# Fitting a nanobody to a coiled-coil protein

A helical surface that mixes oily side chains with amides and charges poses a chemical problem: a binder must cover the nonpolar patches without stranding polar groups away from water. Here the target is a coiled coil domain-containing protein from Cyanophyceae, and the binder is a nanobody. All structures are computer models, and all effects on binding are predicted from them, not measured.

Target sequence: MMSTQTSMTSQIKQKSVEQKQAYEAKVKAQFEQLNAQIDELKAKAKQAKAEAAVKYESALEELYARRDATQLKLEELQQAGEDAWMELQSGFEKAWNELAQSFDNALKKLQ

Starting nanobody: QVQLQESGGGLVQAGGSLRLSCAASGNISSINSMGWYRQAPGKEREFVAAILQDGTTLYADSVKGRFTISRDNAKNTVYLQMNSLKPEDTAVYYCASNAGFYWGQGTQVTVSS

The predicted pose of the binder on its target:
Amino acid sequence: MMSTQTSMTSQIKQKSVEQKQAYEAKVKAQFEQLNAQIDELKAKAKQAKAEAAVKYESALEELYARRDATQLKLEELQQAGEDAWMELQSGFEKAWNELAQSFDNALKKLQ
Amino acid sequence: QVQLQESGGGLVQAGGSLRLSCAASGNISSINSMGWYRQAPGKEREFVAAILQDGTTLYADSVKGRFTISRDNAKNTVYLQMNSLKPEDTAVYYCASNAGFYWGQGTQVTVSS
């Protein structure tokens, strides 16, 4: 028979796994949504007149660089064990915030 | 670590107005942009409006001229003033921040014809 302490430890580990999985699913879905919006911005930039499209080139390059950096951080978090993922969470959120600023900048230039 | 709470939704006749509010709490220093998205039944969530950290406002083409986003920094609250409402504005409206990293639970807006 498992001891009461061992059963409680198993329940705590199950909760931590569930928290990681819920966080991953949420941020993955949010990241896919943001990626779709980034793709829409690129399509709009392509439809602009040639001189206007050149205006956005640098902002789009920075945006995709930040998107790639954020993707790498998400992959690190997904590969981490339950003991390490919370520490990686703050690095992912920082990468997301930088991506969000680049996205906002690209939106400003398109309007 | 950030909580967003919407309010102000409801039923209104076409041509009418509503004002939505979104109060932010928790780690306020981590918030940069705030904005509104909406989702109608059977459709994907779409961007409506945003207010950036520097005060710049952005709008979807479908709401430009009818909707106004504003912010009260003292209350950590953003507002969406919705005028000249149309049945196609019917949706659940979500407050979001940081390009959709944080989301509220949504408030229903129904515009009757």

Numbering is sequential along each chain, with no antibody scheme. Each round mutates the nanobody and compares it with the working design, the best so far.

## Round 1

Do glutamine in place of Asp54 and isoleucine in place of Asn98 help or harm predicted binding? They harm it greatly, so neither is kept. In CDR2, Asp54 forms a salt bridge with target Lys108; in CDR3, Asn98 hydrogen-bonds to target Trp96 and Asn97. The variant has no reliable pose, plausibly because glutamine lacks the charge and isoleucine the polar side chain.

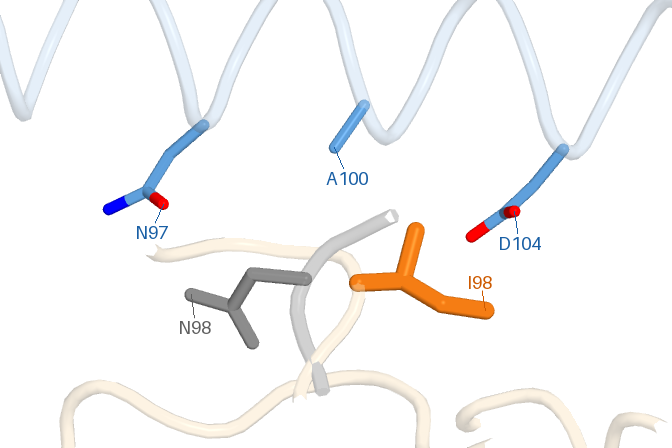
Isoleucine (orange) in place of Asn98 (gray), overlaid on the earlier pose, near target Asn97, Ala100 and Asp104 (blue). The close-ups each come from a single predicted structure, whose polar contacts are dashed; some don't hold up in repeat predictions, and the text doesn't count them.

## Round 2

Would we regret ordering isoleucine in place of Leu52 and asparagine in place of Gly100? Probably, since predicted binding gets worse. In CDR2, Leu52 rests on target Asp104 and Lys108, but isoleucine retains only Asp104. CDR3 position 100 still just grazes the target. Binder Asn32 gains a hydrogen bond to target Asn97's backbone, while binder Trp103 leaves target Gln30. The working design stands.

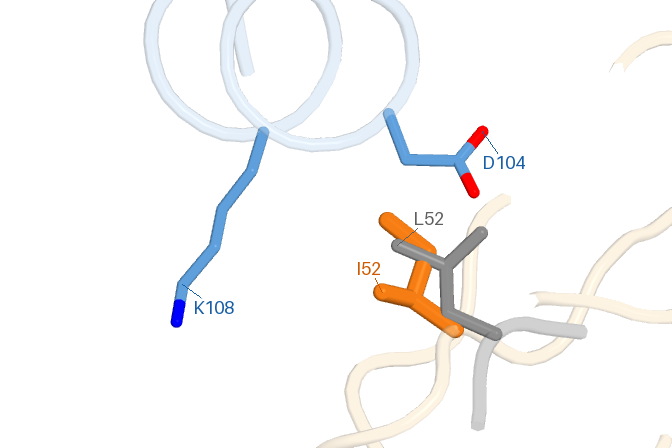
Isoleucine in place of Leu52, beside target Asp104 and Lys108.

## Round 3

How do leucine in place of Asn32 and asparagine in place of Tyr59 affect the computed favorability of binding? It goes up, and both join the working design. In CDR1, Asn32 only brushes the target, whereas leucine packs against target Asn97, perhaps burying more surface. CDR2 position 59 skims target Gln111 before and after.

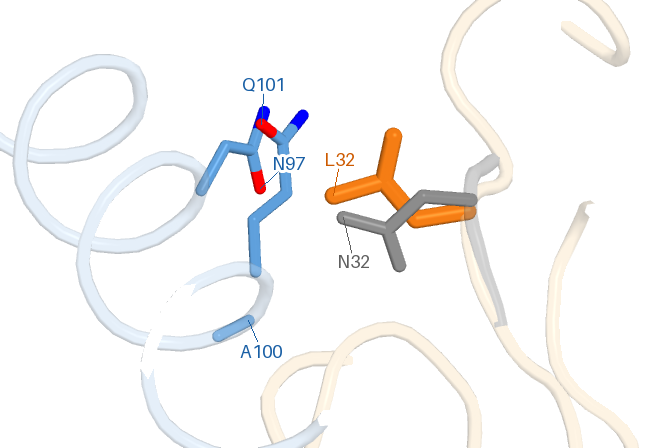
Leucine in place of Asn32, near target Asn97, Ala100 and Gln101.

## Round 4

With leucine in place of Thr57 and valine in place of Ala99, does the variant gain or lose affinity? Neither: predicted affinity is about the same, and the working design stays. CDR3 position 99 keeps target Leu34 and Ala100, and valine also reaches target Phe103. CDR2 position 57 gives up a faint touch on target Gln111. The added nonpolar contact brings no clear net benefit.

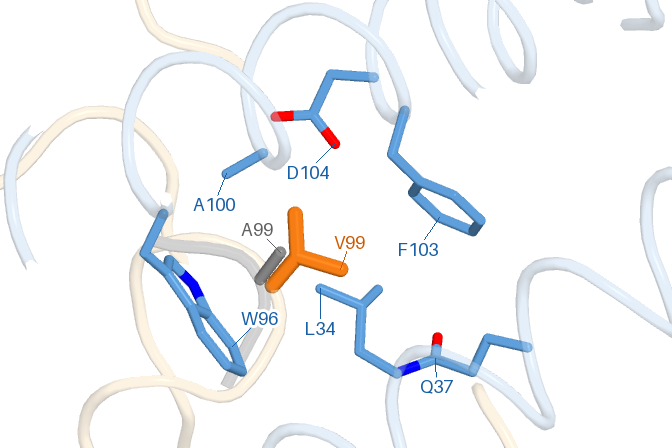
Valine in place of Ala99, among target Leu34, Ala100 and Phe103.

## Round 5

Do serine in place of Thr56 and valine in place of Ala99 strengthen binding? No, predicted binding is far weaker, with no dependable pose, and both are dropped. Since round 4 tolerates valine, suspicion falls on serine. Thr56, in CDR2, lies against target Lys108, and serine lacks a methyl group that could cover the lysine's hydrocarbon stem.

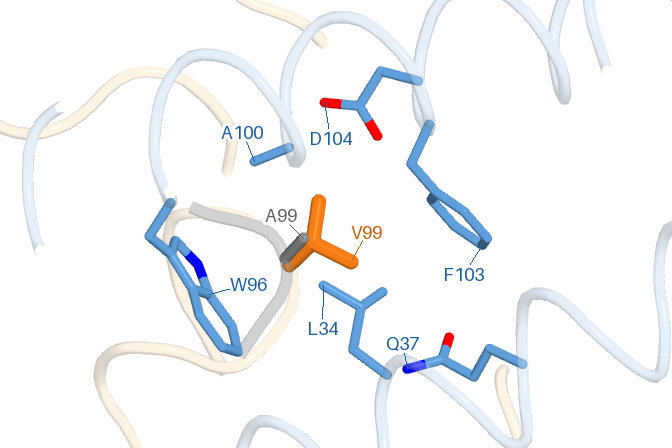
Valine in place of Ala99, with target Leu34, Trp96, Ala100 and Phe103.

## Round 6

Do threonine in place of Ile28 and arginine in place of Ser33, both in CDR1, help or harm? They severely harm predicted binding and are discarded. Ile28 has no lasting target contact, while Ser33 hydrogen-bonds to target Asp104. Arginine complements that charge but may be too bulky; without a trustworthy pose, the cause stays uncertain.

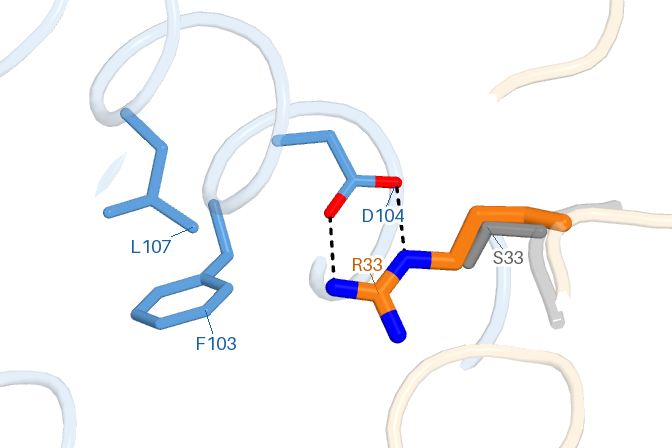
Arginine in place of Ser33, near target Phe103, Asp104 and Leu107.

## Round 7

Would we regret glutamine in place of Ser33 and valine in place of Ala99? No, predicted binding improves, and both are carried forward. Glutamine preserves the hydrogen bond to target Asp104 and also packs against it. Valine trades target Leu34 for Phe103 while holding Ala100, and the binder's framework Phe47 meets target Leu107. Modestly larger side chains seem to fill this interface better.

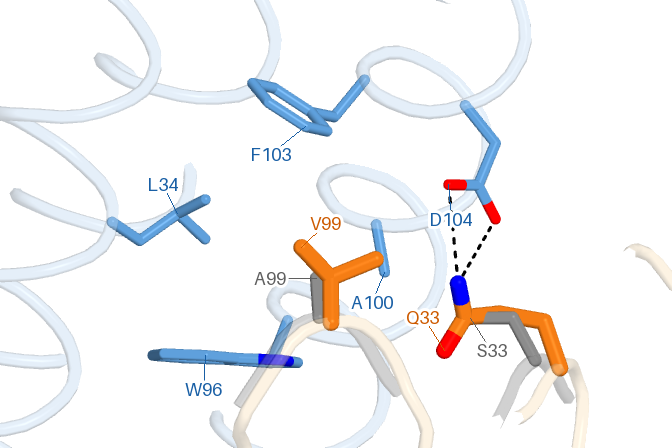
Valine in place of Ala99 and glutamine in place of Ser33, with target Ala100, Phe103 and Asp104.

## Round 8

What do methionine in place of Leu32 and phenylalanine in place of Leu52 do to the computed favorability of binding? It falls steeply, so both leucines stay. Leu32 sits against target Asn97 and Gln101, and Leu52 against target Asp104. No convincing pose emerges; a longer chain or a rigid ring may fit these spots poorly.

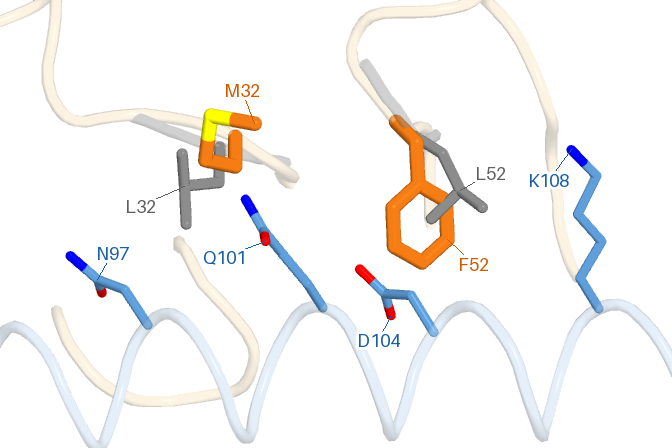
Methionine in place of Leu32 and phenylalanine in place of Leu52, overlaid on the earlier pose, near target Asn97, Gln101 and Asp104.

## Round 9

Is affinity gained or lost with lysine in place of Leu58 and leucine in place of Asn59? Much is lost in the prediction, and the working design holds. Leu58, in CDR2, covers target Leu107 and Gln111, which Asn59 only skims. The pose becomes unreliable, possibly because lysine brings charge to an oily contact near target Lys108.

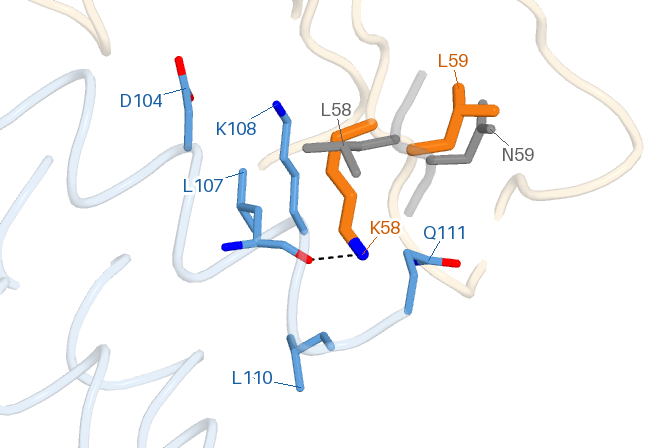
Lysine in place of Leu58 and leucine in place of Asn59, near target Leu107, Lys108 and Gln111.

## Round 10

Do alanine in place of Asp54 and glutamine in place of Thr56 strengthen binding? No, predicted binding weakens sharply, and neither is retained. Alanine forfeits the salt bridge to target Lys108, and glutamine scarcely reaches that lysine, where threonine packs. Binder Leu58 also loses target Gln111. Releasing the lysine probably loosens this side of CDR2.

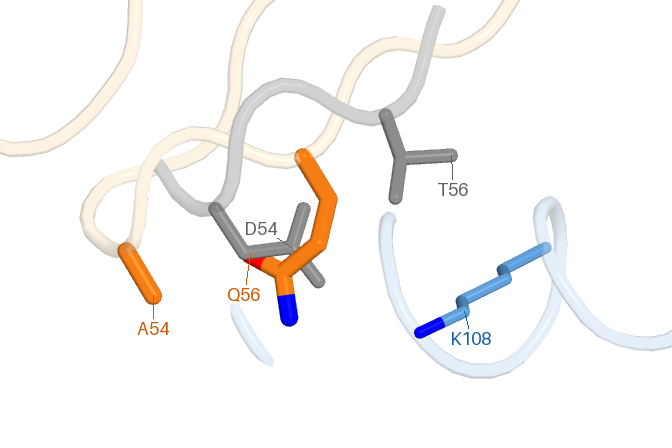
Glutamine in place of Thr56 and alanine in place of Asp54, beside target Lys108.

## Round 11

Do arginine in place of Gln33 and tyrosine in place of Asn59 help or harm? They do heavy harm to predicted binding and are set aside. Arginine replaces glutamine's hydrogen bond and packing with a salt bridge to target Asp104, while tyrosine loses the light touch on target Gln111. Binder Leu52 and Val99 even gain packing, so the contacts do not explain the drop.

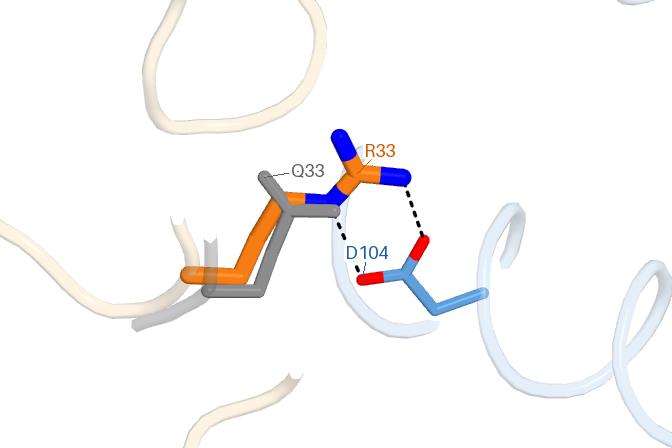
Arginine in place of Gln33, beside target Asp104.

## Round 12

Would we regret valine in place of Thr56 and asparagine in place of Gly100? Probably: predicted binding is far worse, with no credible pose, so nothing changes. Valine mimics threonine's shape but offers target Lys108 no hydroxyl. Gly100 barely meets target Gln30 and Trp96, yet may allow a backbone bend that other residues resist.

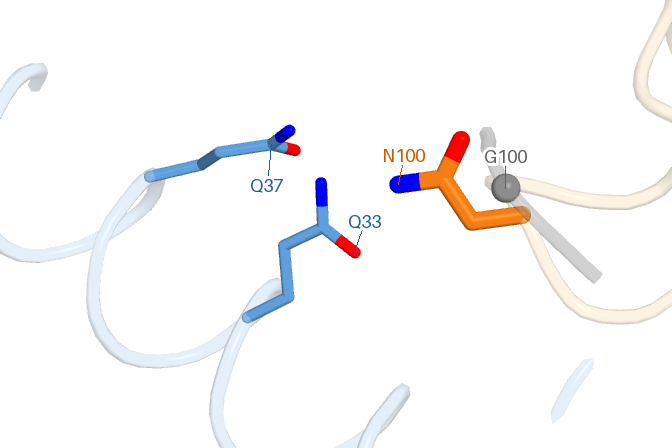
Asparagine in place of Gly100, near target Gln33 and Gln37.

## Round 13

How does the computed favorability of binding respond to isoleucine in place of Leu52 and leucine in place of Thr57? It rises, and both enter the working design. Position 52 still rests on target Asp104, and position 57 still makes no stable contact. Binder Gln53, however, gains a hydrogen bond to target Gln101, suggesting that CDR2 settles differently. Neither mutation brings a gain in its earlier pairing, so context appears to matter.

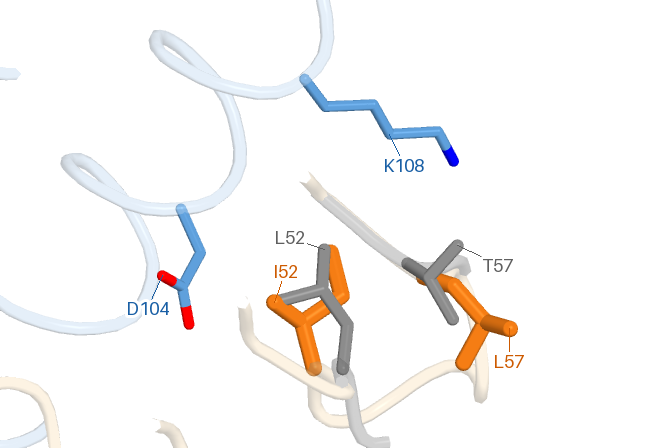
Isoleucine in place of Leu52 and leucine in place of Thr57, with target Asp104 and Lys108.

## Round 14

Does a variant with aspartate in place of Gly100 and leucine in place of Phe101 gain or lose affinity? It loses a great deal of predicted affinity and is dropped. Phe101, in CDR3, nestles against target Val27, Phe92, Glu93 and Trp96, and its backbone hydrogen-bonds to target Gln30. No firm pose remains. Leucine may underfill that largely nonpolar patch, and aspartate adds charge beside it.

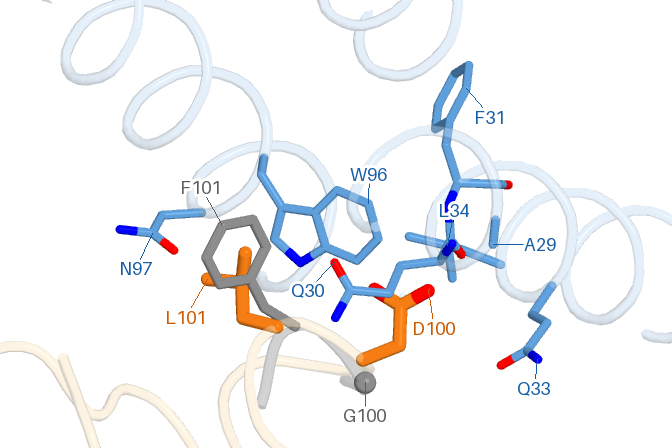
Leucine in place of Phe101 and aspartate in place of Gly100, overlaid on the earlier pose, near target Gln30 and Trp96.

## Round 15

Do phenylalanine in place of Leu32 and serine in place of Asn59 strengthen binding? No, predicted binding gets weaker, and the working design remains. The ring extends leucine's contact with target Asn97 to Ala100 and Gln101, and serine keeps a backbone hydrogen bond to target Gln111. But binder Gln53 and Asn98 lose their hydrogen bonds to target Gln101 and Asn97, respectively, perhaps displaced by the ring.

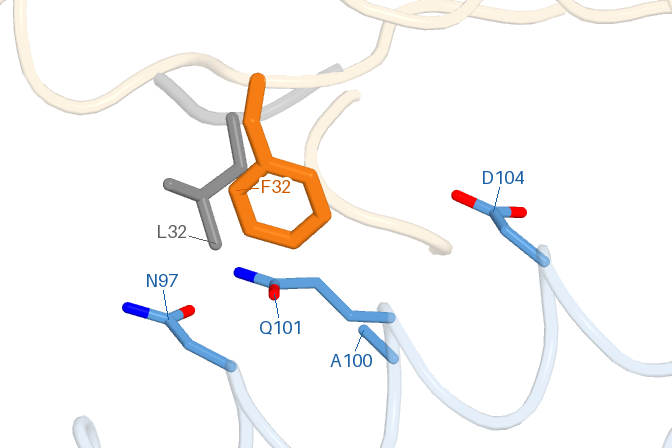
Phenylalanine in place of Leu32, near target Asn97, Ala100 and Gln101.

## Round 16

Do valine in place of Leu58 and alanine in place of Gly100 help or harm? They badly harm predicted binding, leaving the pose uncertain, and neither stays. Leu58 spans target Leu107, Lys108 and Gln111, which valine may be too short to do. Alanine could also restrict CDR3 where glycine skirts target Gln30 and Trp96.

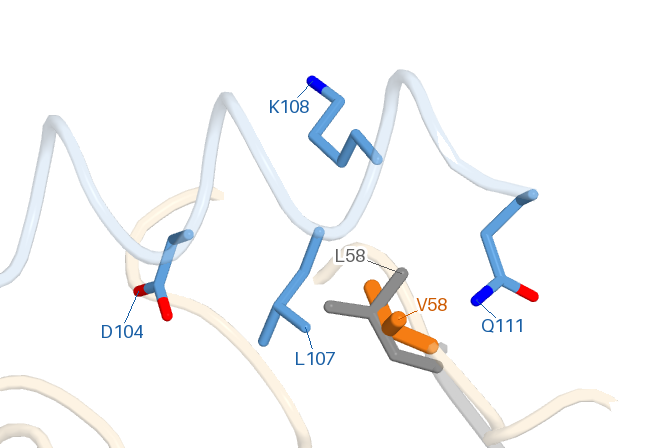
Valine in place of Leu58, near target Leu107, Lys108 and Gln111.

## Round 17

Would we regret phenylalanine in place of Leu58 and valine in place of Gly100? Probably, as predicted binding is much worse; both are left behind. Phenylalanine keeps leucine's partners, Val100 packs against target Gln33, Leu34 and Trp96, and binder Val99 regains target Leu34. Yet the binder's Phe47 and Thr56 lose their packing, and its Gln53 loses a hydrogen bond. The added bulk may pry neighbors away.

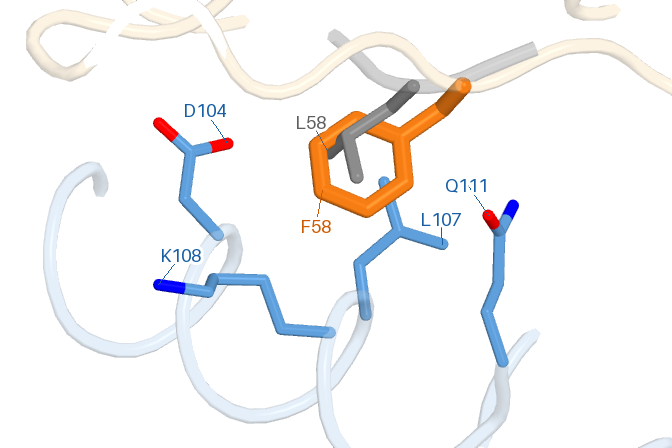
Phenylalanine in place of Leu58, near target Leu107, Lys108 and Gln111.

## Round 18

How do asparagine in place of Asp54 and arginine in place of Leu58 affect the computed favorability of binding? It drops sharply, with no reliable pose, and neither is adopted. Asparagine cannot keep the salt bridge to target Lys108, and arginine puts a positive charge where leucine covers that lysine and target Leu107. Both plausibly work against the local electrostatics.

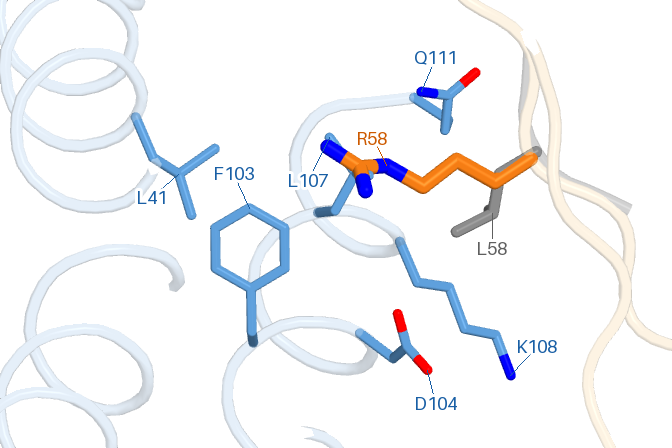
Arginine in place of Leu58, overlaid on the earlier pose, near target Leu107, Lys108 and Gln111.

## What this target wants

The best design comes from round 13 and carries the new residues Leu32, Gln33, Ile52, Leu57, Asn59 and Val99. It is predicted to bind far better than the starting nanobody, with a confidently modelled interface.

Final nanobody: QVQLQESGGGLVQAGGSLRLSCAASGNISSILQMGWYRQAPGKEREFVAAIIQDGTLLNADSVKGRFTISRDNAKNTVYLQMNSLKPEDTAVYYCASNVGFYWGQGTQVTVSS

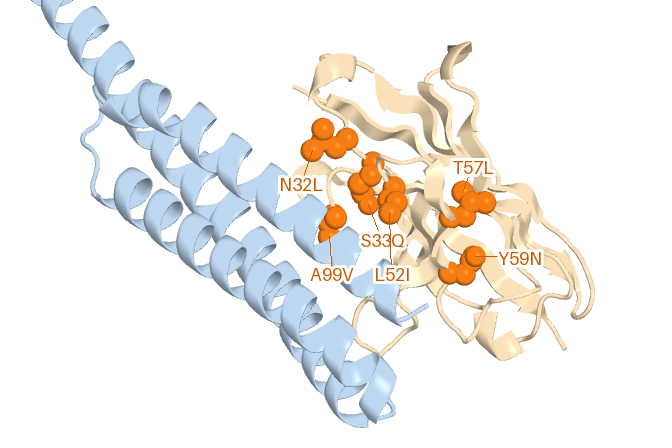
The final complex, with the target pale blue, the binder pale orange and the changed side chains as orange spheres.

Mutations always come in pairs here, so single-position preferences are inferences. In CDR3, the predictions favor aromatic Phe101 against target Val27, Phe92 and Trp96, compact Val99 against target Ala100 and Phe103, and polar Asn98 bonding to target Trp96 and Asn97. In CDR1, they favor medium-sized Leu32 on target Asn97 and neutral Gln33 on target Asp104.

In CDR2, they favor surrounding target Lys108 with the negative charge of Asp54, the methyl and hydroxyl of Thr56, and nonpolar Leu58, which shares target Leu107 with framework Phe47. Binder Ile52 covers target Asp104, binder Gln53 hydrogen-bonds to target Gln101, and the binder's Asn59 backbone and framework Lys64 hydrogen-bond to target Gln111.

On the binder, the predictions argue against neutralizing Asp54, replacing Thr56, Leu58 or Gly100, putting arginine at 33, or adding rings at 32 or 52. Extra contact seems worthwhile only when it leaves the surrounding packing and hydrogen bonds largely intact.